# Side-chain swaps at the interface between a nanobody and a TLDc domain

The starting design was a nanobody (VHH) modelled against a TLDc domain-containing protein from Pentapetalae.

Target sequence: MPKLTDESLFLYAELYGFLQLALPNIVKGCEWGSTVKHGISLRTLIRKSGDLPGPCLLITGDMQGAIFGGLFESPLAPTAKQKYQGTNQTFVFTTIDGGPRLFRPKGANRYFYLCLNDLLAFGGGGNFALRLDGDLLNFNFVARRLSGTSGPCDTFENQCLAHNQEFELKNVELWGFTHSSQYTN

Starting nanobody: QVQLVETGGGLVQAGGSLRLSCAASGSISRIETMGWFRQAPGKEREFVATIFWREDYTYYADSVKGRFTISRDNGKNMVYLQMHSLKPEDTAIYYCAASEELTLGPSRGFDYWGQGTQVTVSS

A model of the two together, with the target as the first chain:
């Protein structure tokens, strides 16, 4: 059974087990805790990442039921210029084909993830594997949902992670990892 | 670039056992997942089992849990499917498959396929 301290709109038993095997060794077997719920702006997502230092798993989905995301290092630190961050432990994943598939860096570049004040993206060389941003051109939607894009990129040699290359996100979750109260008994 | 060759198929009576083998050759350094699928006449190809090449993780279809075991020998580049308590419903062509990604078995997630080996389970 998953070791989650919070409810999830996306995680089911098989997806949890699959992702846990892909996590960095330092957090394998840890309890998963979330600080981010649906309906949050990108700025709030970035700020809330500070509550979960270390490896952090972004999980989200499109309106058609695909679940996807990626691993980054918290806290997110937006840069003034487009400066890629991360290591080869970064990955992206999707369930679009009916089960989970995970893409690790293939060595073509070091474009793991990028964080700006209005952008969080994974990958490079071609498309972003996953890009999240706010829709600032439509003020009626700024506080409701993030929008995103996905396409093949050289970093991960991935497929589009979502049903369409452009999409609205259903919900966004950030998950961090702690050695649970089982040590404190 | 990756060739997969299945062996070990055949005719077996219900309740019997059979072991399938899959030899992988070629440019196998990027393989992360191996799996077995099957296709009965007139049906779509269905997932049977997967094993991660570098992790101790296996995953099975509900219809075969407790009866089939997937295993690997990385030194020989082999994957096996040990089948016990075989039923007529297990009759199918069994395919070995490989993926350069970690995946739990959607067929579209597999990049390389063998030609298949027939398993026939008689009453």
């Amino acid at each position: 059974m998953p070791k989650l301290t919070d409810e999830s709109l996306f995680l089911y038993a098989e997806l949890y087990g699959f992702l846990q095997l892909a996590l960095p060794n330092i957090v394998k077997g840890c309890e998963w805790g979330s600080t981010v719920k649906h309906g949050i702006s990108l700025r709030t997502l970035i700020r809330k990442s500070g509550d979960l230092p270390g490896p952090c798993l972004l999980i989200t989905g499109d309106m058609q039921g695909a679940i996807f995301g990626g691993l980054f290092e918290s806290p997110l630190a937006p840069t003034a210029k487009q400066k890629y961050q991360g290591t080869n432990q970064t990955f992206v994943f999707t369930t679009i084909d009916g089960g989970p598939r995970l893409f690790r860096p293939k060595g073509a570049n070091r474009y793991f993830y990028l964080c700006l004040n209005d952008l969080l993206a994974f990958g490079g060389g071609g498309n972003f594997a996953l890009r999240l941003d706010g829709d600032l051109l439509n003020f009626n939607f700024v506080a409701r949902r993030l929008s995103g894009t996905s396409g093949p990129c050289d970093t991960f040699e991935n497929q589009c992670l979502a049903h369409n290359q452009e999409f609205e996100l259903k919900n966004v979750e950030l998950w961090g990892f702690t050695h649970s109260s089982q040590y404190t008994n | 670039q990756v060739q997969l060759v299945e062996t070990g198929g055949g005719l077996v009576q219900a309740g019997g056992s059979l072991r399938l083998s899959c030899a992988a050759s070629g440019s196998i350094s990027r393989i992360e997942t191996m799996g077995w699928f099957r296709q009965a006449p007139g049906k779509e190809r269905e997932f049977v089992a997967t094993i991660f090449w570098r992790e101790d993780y296996t995953y099975y279809a509900d219809s075969v849990k407790g009866r089939f075991t997937i295993s690997r020998d990385n030194g020989k580049n082999m994957v096996y499917l040990q089948m016990h308590s075989l039923k007529p419903e297990d009759t199918a062509i069994y395919y070995c498959a490989a993926s350069e990604e970690l995946t739990l078995g959607p067929s579209r997630g597999f990049d390389y396929w063998g030609q298949g080996t027939q398993v026939t389970v008689s009453s």

Numbering is sequential along each chain. All structures and binding effects are computed estimates that await experimental testing.

CDR3 lay along a target strand, with binder Leu102 and Leu104 forming backbone hydrogen bonds to target Leu102 and Pro100. These leucines and the CDR2 aromatics Phe52, Tyr57 and Tyr59 covered a helical patch of target Glu14, Phe18 and Leu21. Salt bridges surrounded this core. Each variant was compared with the working design, the best obtained up to that point.

## The strand edge and neighbouring CDR2

The first variant combined E101M and G109L. Binder Glu101 had rested against target Arg101 and Phe103 and formed a salt bridge with Lys106, while binder Gly109 grazed target Arg101. The pair was predicted to be harmful. No reliable binding pose emerged, so the lost charge pair and the added bulk were only possible explanations.

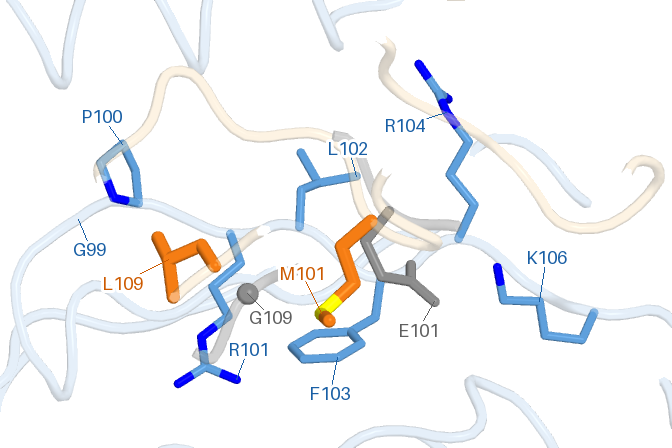
E101M and G109L near target Arg101, Phe103 and Lys106, with old side chains in gray, new ones in orange and target residues in blue. Throughout, dashed lines are the polar contacts of just the one model drawn; the discussion ignores those that don't recur across predictions.

Next came E55S and L102I. Binder Glu55 had paired with target Lys28, and binder Leu102 had packed against target Phe18 and Leu102. These swaps were also predicted to be harmful, and the nanobody could not be placed with confidence. Isoleucine branches closer to the backbone than leucine and may have fitted poorly, although losing the salt bridge could equally have mattered.

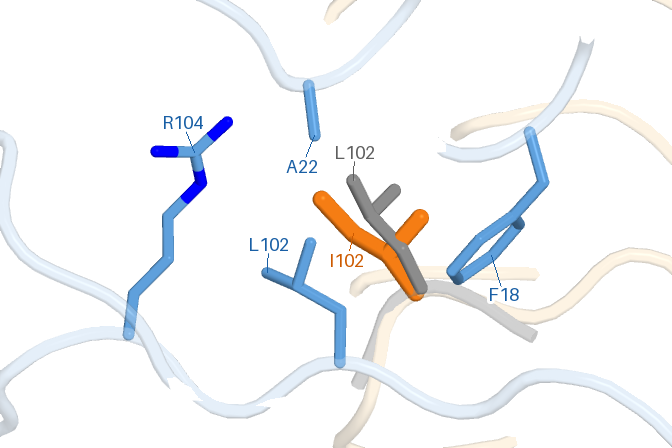
L102I beside target Phe18, Ala22, Leu102 and Arg104.

Y59N and E101H replaced the tyrosine lying against target Glu14 and the glutamate paired with target Lys106. The combination was predicted to be very helpful and became the working design. Asn59 made no lasting contact. His101 kept the packing against target Arg101 and Phe103, and also touched Glu157 and hydrogen-bonded to its backbone. Binder Glu32 gained salt bridges to target Arg104 and Lys106, and binder Glu55 switched from target Lys28 to Arg104. Histidine plausibly suited the vicinity of an acidic residue better than glutamate, though neither swap was tested alone.

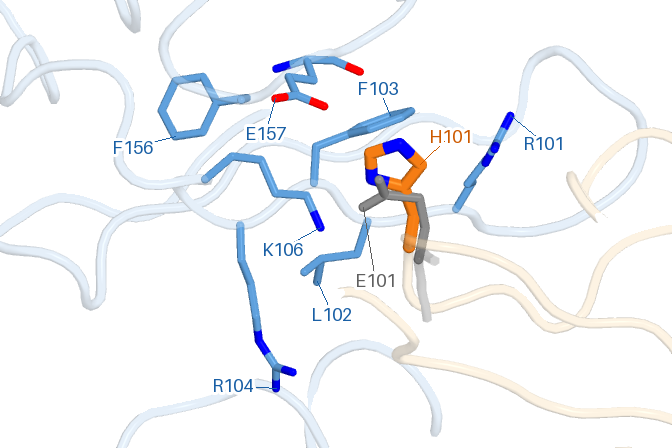
E101H among target Arg101, Phe103, Lys106 and Glu157.

In the variant carrying S99I and R108K, the serine had only brushed target Arg101, whereas the arginine had formed a salt bridge with target Asp97. The predicted effect was very harmful. Without a dependable pose, contacts could not explain it, but a bulky isoleucine at the base of CDR3 might have disturbed the loop.

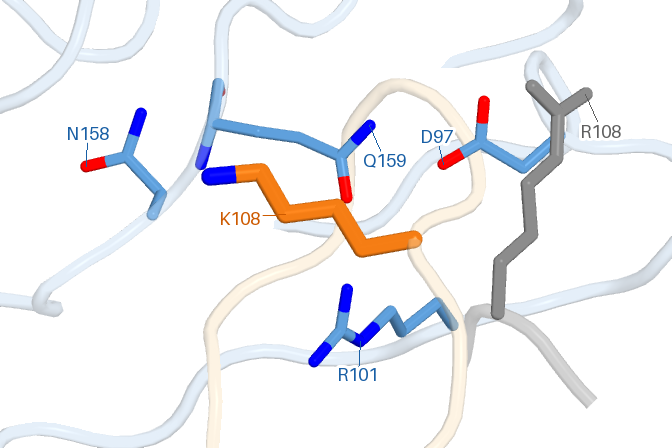
R108K near target Asp97 and Arg101, with the variant superimposed on the earlier design's pose.

H101E and T103S altered the histidine bonded to target Glu157 and the threonine resting on target Arg101. Together they were predicted to be very harmful. Glu101 recovered its bridge to target Lys106 but lost Glu157, and the bridges from binder Glu32 and Glu55 disappeared. Ser103 only skimmed target Phe18 and Pro100. Both the returning negative charge and the missing threonine methyl group may have contributed.

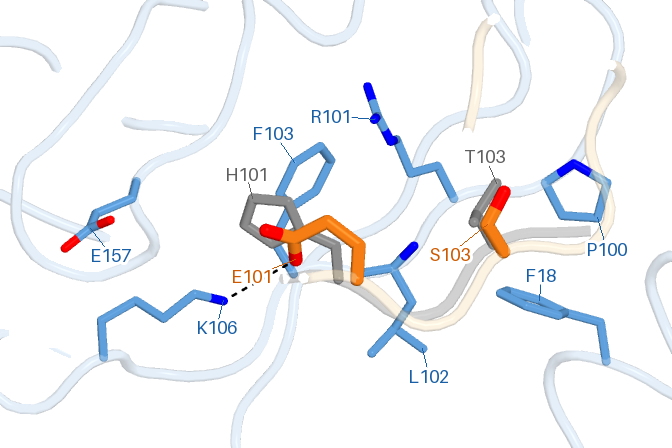
H101E and T103S with target Pro100, Arg101, Lys106 and Glu157.

## The rim around target Glu14 and Asp97

G105H was paired with R108K. Binder Gly105 had lightly touched target Gly99 and Pro100, and binder Arg108 had bridged to target Asp97. Predicted to be helpful, both swaps were carried forward. His105 hydrogen-bonded to target Glu14, Lys108 lay against Asp97 without a salt bridge, and binder Pro106 gained packing on target Gly99. A polar contact beyond the reach of glycine may have outweighed the lost bridge.

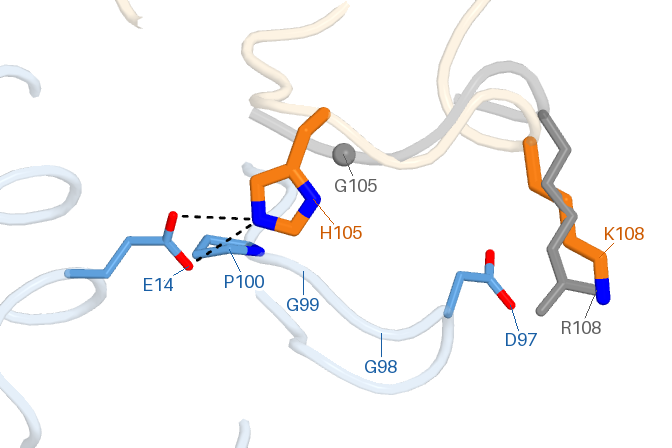
G105H and R108K near target Glu14, Asp97 and Gly99.

In CDR2, E55I and N59Y replaced a glutamate bridged to target Arg104 and an asparagine that scarcely reached target Glu14. This variant was predicted to be helpful and became the working design. Tyr59 hydrogen-bonded to Glu14, while Ile55 made only glancing contact with target Leu21 and Arg104. Binder Glu32 and Leu102 lost their contacts with target Arg104, and binder Asp111 lost its bridge to target Arg101. Tyrosine's longer reach may have helped, but the contacts did not fully explain the gain.

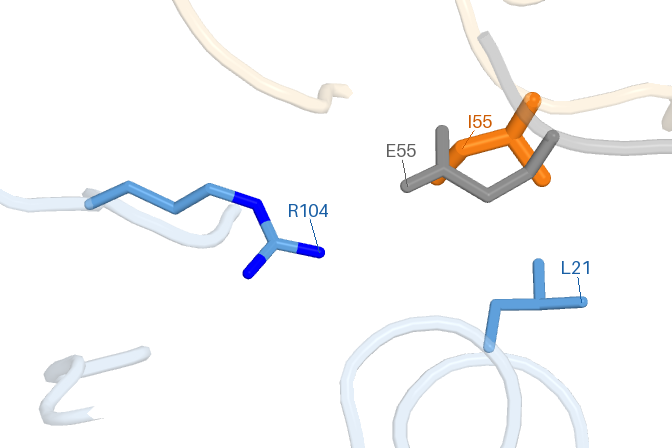
E55I beside target Leu21 and Arg104.

## Central CDR3 and its flanking contacts

T103L and P106Y changed the threonine on target Arg101 and the proline nestled against target Asp97, Gly99 and Arg101. The swaps were predicted to be very harmful. Leu103 still touched Arg101, and Tyr106 hydrogen-bonded to the Asp97 backbone. However, binder Leu104 lost its packing and backbone bond with target Pro100, and binder Tyr59 lost its bond to target Glu14. Removing the rigid proline may have reshaped the loop.

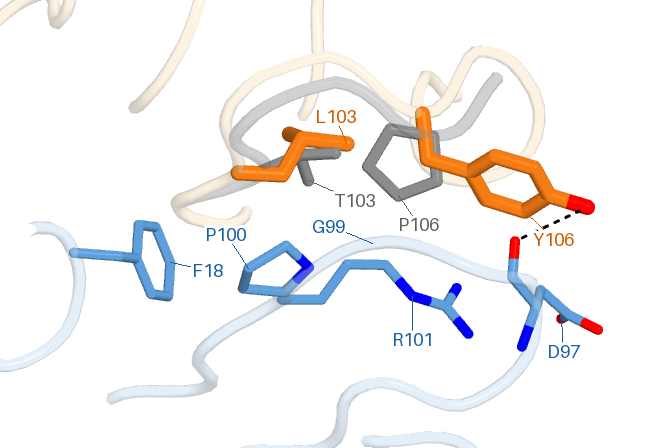
P106Y and T103L near target Asp97, Pro100 and Arg101.

H101E and K108R restored starting residues in place of the histidine on target Phe103 and Glu157 and the lysine on target Asp97. This reversion was predicted to be very harmful. Glu101 and Arg108 formed salt bridges with target Lys106 and Asp97, respectively, but these apparently did not make up for the histidine's contacts with Glu157.

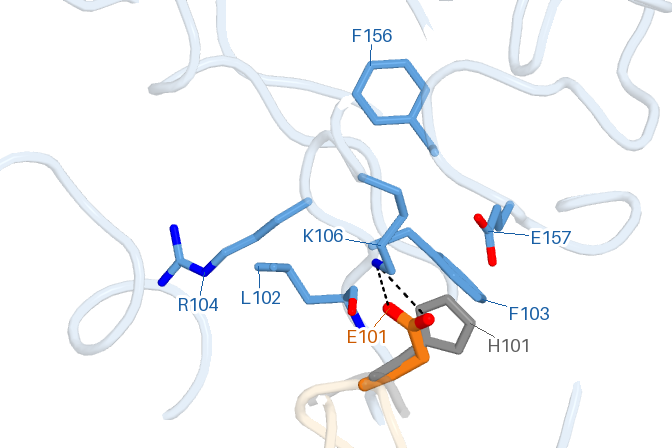
H101E beside target Phe103, Lys106 and Glu157.

R30S, in CDR1, was then combined with H101E. Both old residues had engaged target Glu157, the arginine through a salt bridge and the histidine through packing and a hydrogen bond. Again the predicted effect was very harmful. Ser30 had no stable partner, while Glu101 paired with target Lys106 and binder Asp111 with target Arg101. Leaving Glu157 without these partners, near an increasingly acidic binder surface, was a likely cause.

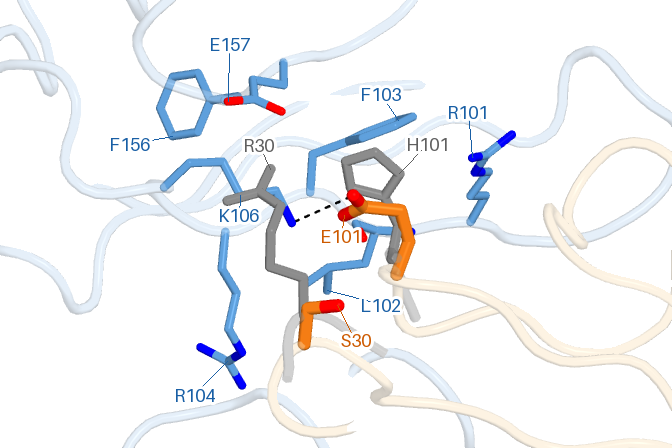
H101E and R30S with target Phe103, Lys106 and Glu157.

Y59R and L104W replaced the tyrosine bonded to target Glu14 and the leucine seated among target Glu14, Phe18 and Pro100. The variant was predicted to be very harmful. Trp104 kept the leucine's contacts and also reached target Gly17 and Leu21, but Arg59 hardly met Glu14 and binder Pro106 left target Asp97. The large indole may have gained its contacts by displacing neighbouring residues.

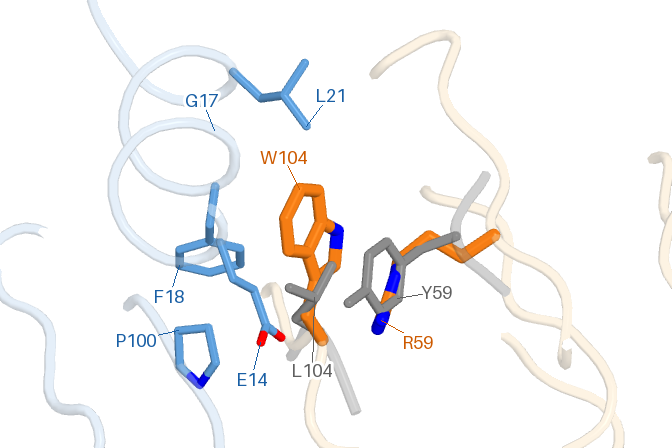
L104W and Y59R near target Glu14, Phe18, Leu21 and Pro100.

With H101Y and L104V, the histidine on target Phe103 and Glu157 was enlarged and the leucine on the helical patch was shortened. These changes were predicted to be very harmful. Tyr101 retained the hydrogen bond to the Glu157 backbone but no longer packed against that residue. Val104 lost target Glu14, and the bond from binder Tyr59 to Glu14 broke. Either site may have been sensitive to side-chain size.

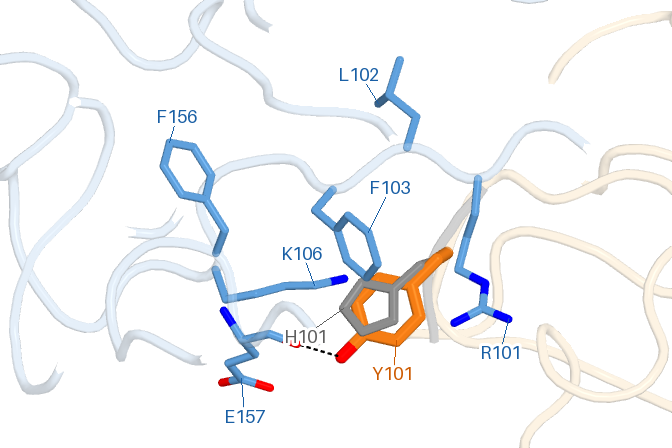
H101Y among target Arg101, Phe103, Lys106 and Glu157.

L102H and L104Y exchanged both leucines that covered target Phe18 and paired with the target backbone. Their replacement was predicted to be very harmful, and no trustworthy pose was obtained. Rigid rings bearing polar groups probably fitted this largely nonpolar surface less well than leucine.

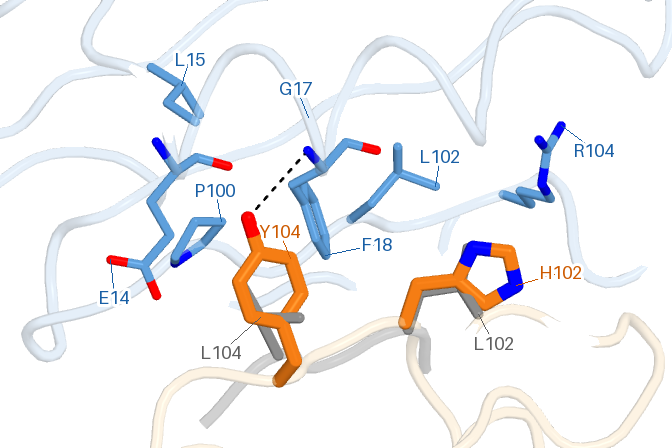
L102H and L104Y near target Phe18, Pro100 and Leu102.

## Around the target loop from Asp97 to Pro100

T103L and K108R altered the residues lying against target Arg101 and Asp97, respectively. The pair was predicted to be harmful. Leu103 and Arg108 kept the same partners, so the contacts offered no clear explanation.

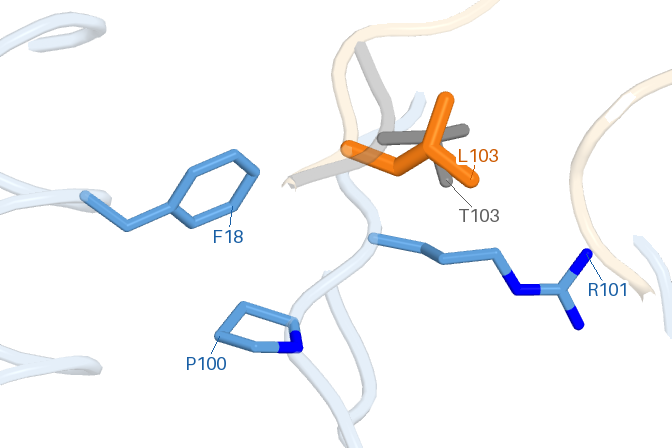
T103L beside target Phe18, Pro100 and Arg101.

H105R and K108R placed arginines where histidine had hydrogen-bonded to target Glu14 and lysine had touched target Asp97. This too was predicted to be harmful. Each arginine formed a salt bridge with the corresponding acid, and Arg105 also bonded to the backbone of target Gly98. The cost of ordering and desolvating long charged side chains may have exceeded the benefit.

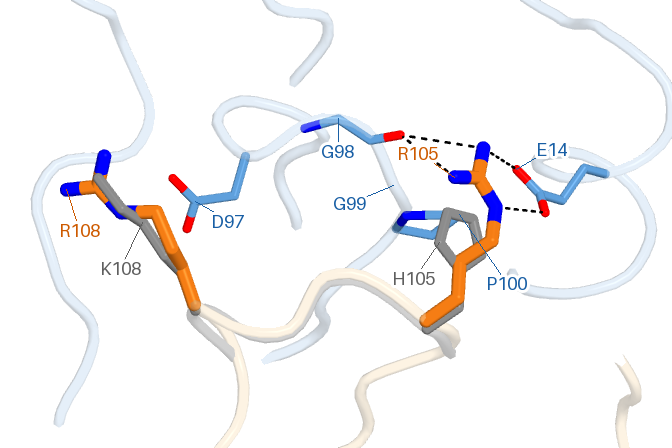
H105R and K108R with target Glu14, Asp97 and Gly98.

P106Y and K108Y replaced the proline on target Asp97, Gly99 and Arg101 and the lysine on Asp97. The tyrosines were predicted to be very harmful. Tyr108 stayed on Asp97, Tyr106 settled against target Gly98 and Gly99, and binder Asp111 regained its bridge to target Arg101. As in the earlier P106Y variant, the loop may have needed proline's compact, constrained ring.

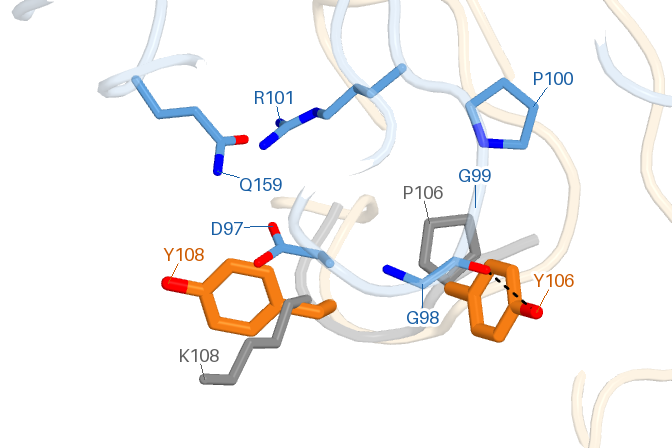
P106Y and K108Y along target Asp97, Gly98, Gly99 and Arg101.

I55F and G109L enlarged residues that had made only faint contact, the isoleucine with target Leu21 and Arg104 and the glycine with target Arg101. The added bulk was predicted to be very harmful. Phe55 packed against target Arg104, Leu109 met target Asp97 and Arg101, and binder Glu32 gained salt bridges. However, binder Arg54 approached the like-charged target Arg104, binder Leu104 lost its backbone bond to target Pro100, and binder Pro106 left Asp97. Filling these margins may have pushed CDR3 out of position.

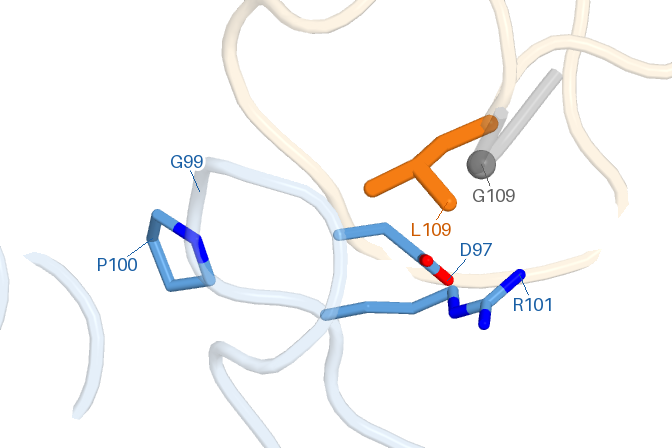
G109L near target Asp97, Pro100 and Arg101.

## The interface as a whole

The best design overall was the variant produced by E55I and N59Y, and it was predicted to be a large improvement on the start. It carried E55I, E101H, G105H and R108K, position 59 having returned to tyrosine, and its interface was modelled with confidence.

Final nanobody: QVQLVETGGGLVQAGGSLRLSCAASGSISRIETMGWFRQAPGKEREFVATIFWRIDYTYYADSVKGRFTISRDNGKNMVYLQMHSLKPEDTAIYYCAASEHLTLHPSKGFDYWGQGTQVTVSS

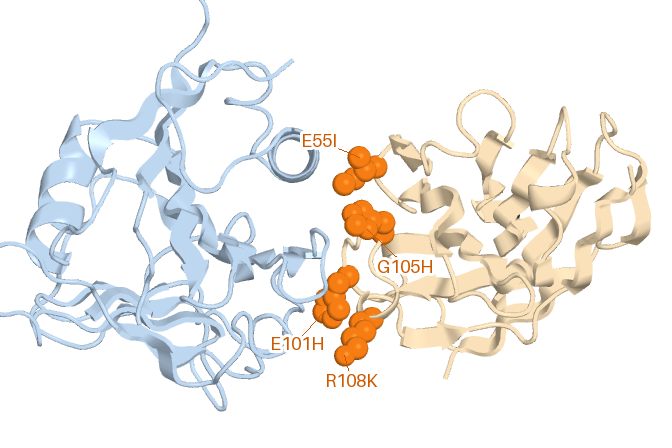
The final complex, with the target in pale blue, the binder in pale orange and side chains that differ from the start as orange spheres.

Because swaps were made in pairs, preferences at single positions remained inferences. The predictions favored a CDR3 paired with the target backbone, with leucines at binder positions 102 and 104 covering target Phe18, supported by binder Phe52 and Tyr57 around target Leu21. They favored histidine at binder position 101, against target Phe103 and Glu157, with binder Arg30 supplying a countercharge to that acid. Target Glu14 was best served by hydrogen bonds from binder Tyr59 and His105. Binder Thr103, Pro106 and Lys108 suited the stretch from target Asp97 to Arg101, while binder position 55 needed no charge.

The predictions disfavored variants that returned an acid to binder position 101, reshaped the central leucines, replaced Thr103 or Pro106, or added bulk at Ser99 or Gly109. Extra salt bridges and broader packing were unreliable guides, and designs generally fared better when polar contacts were added around an undisturbed backbone pairing and nonpolar core.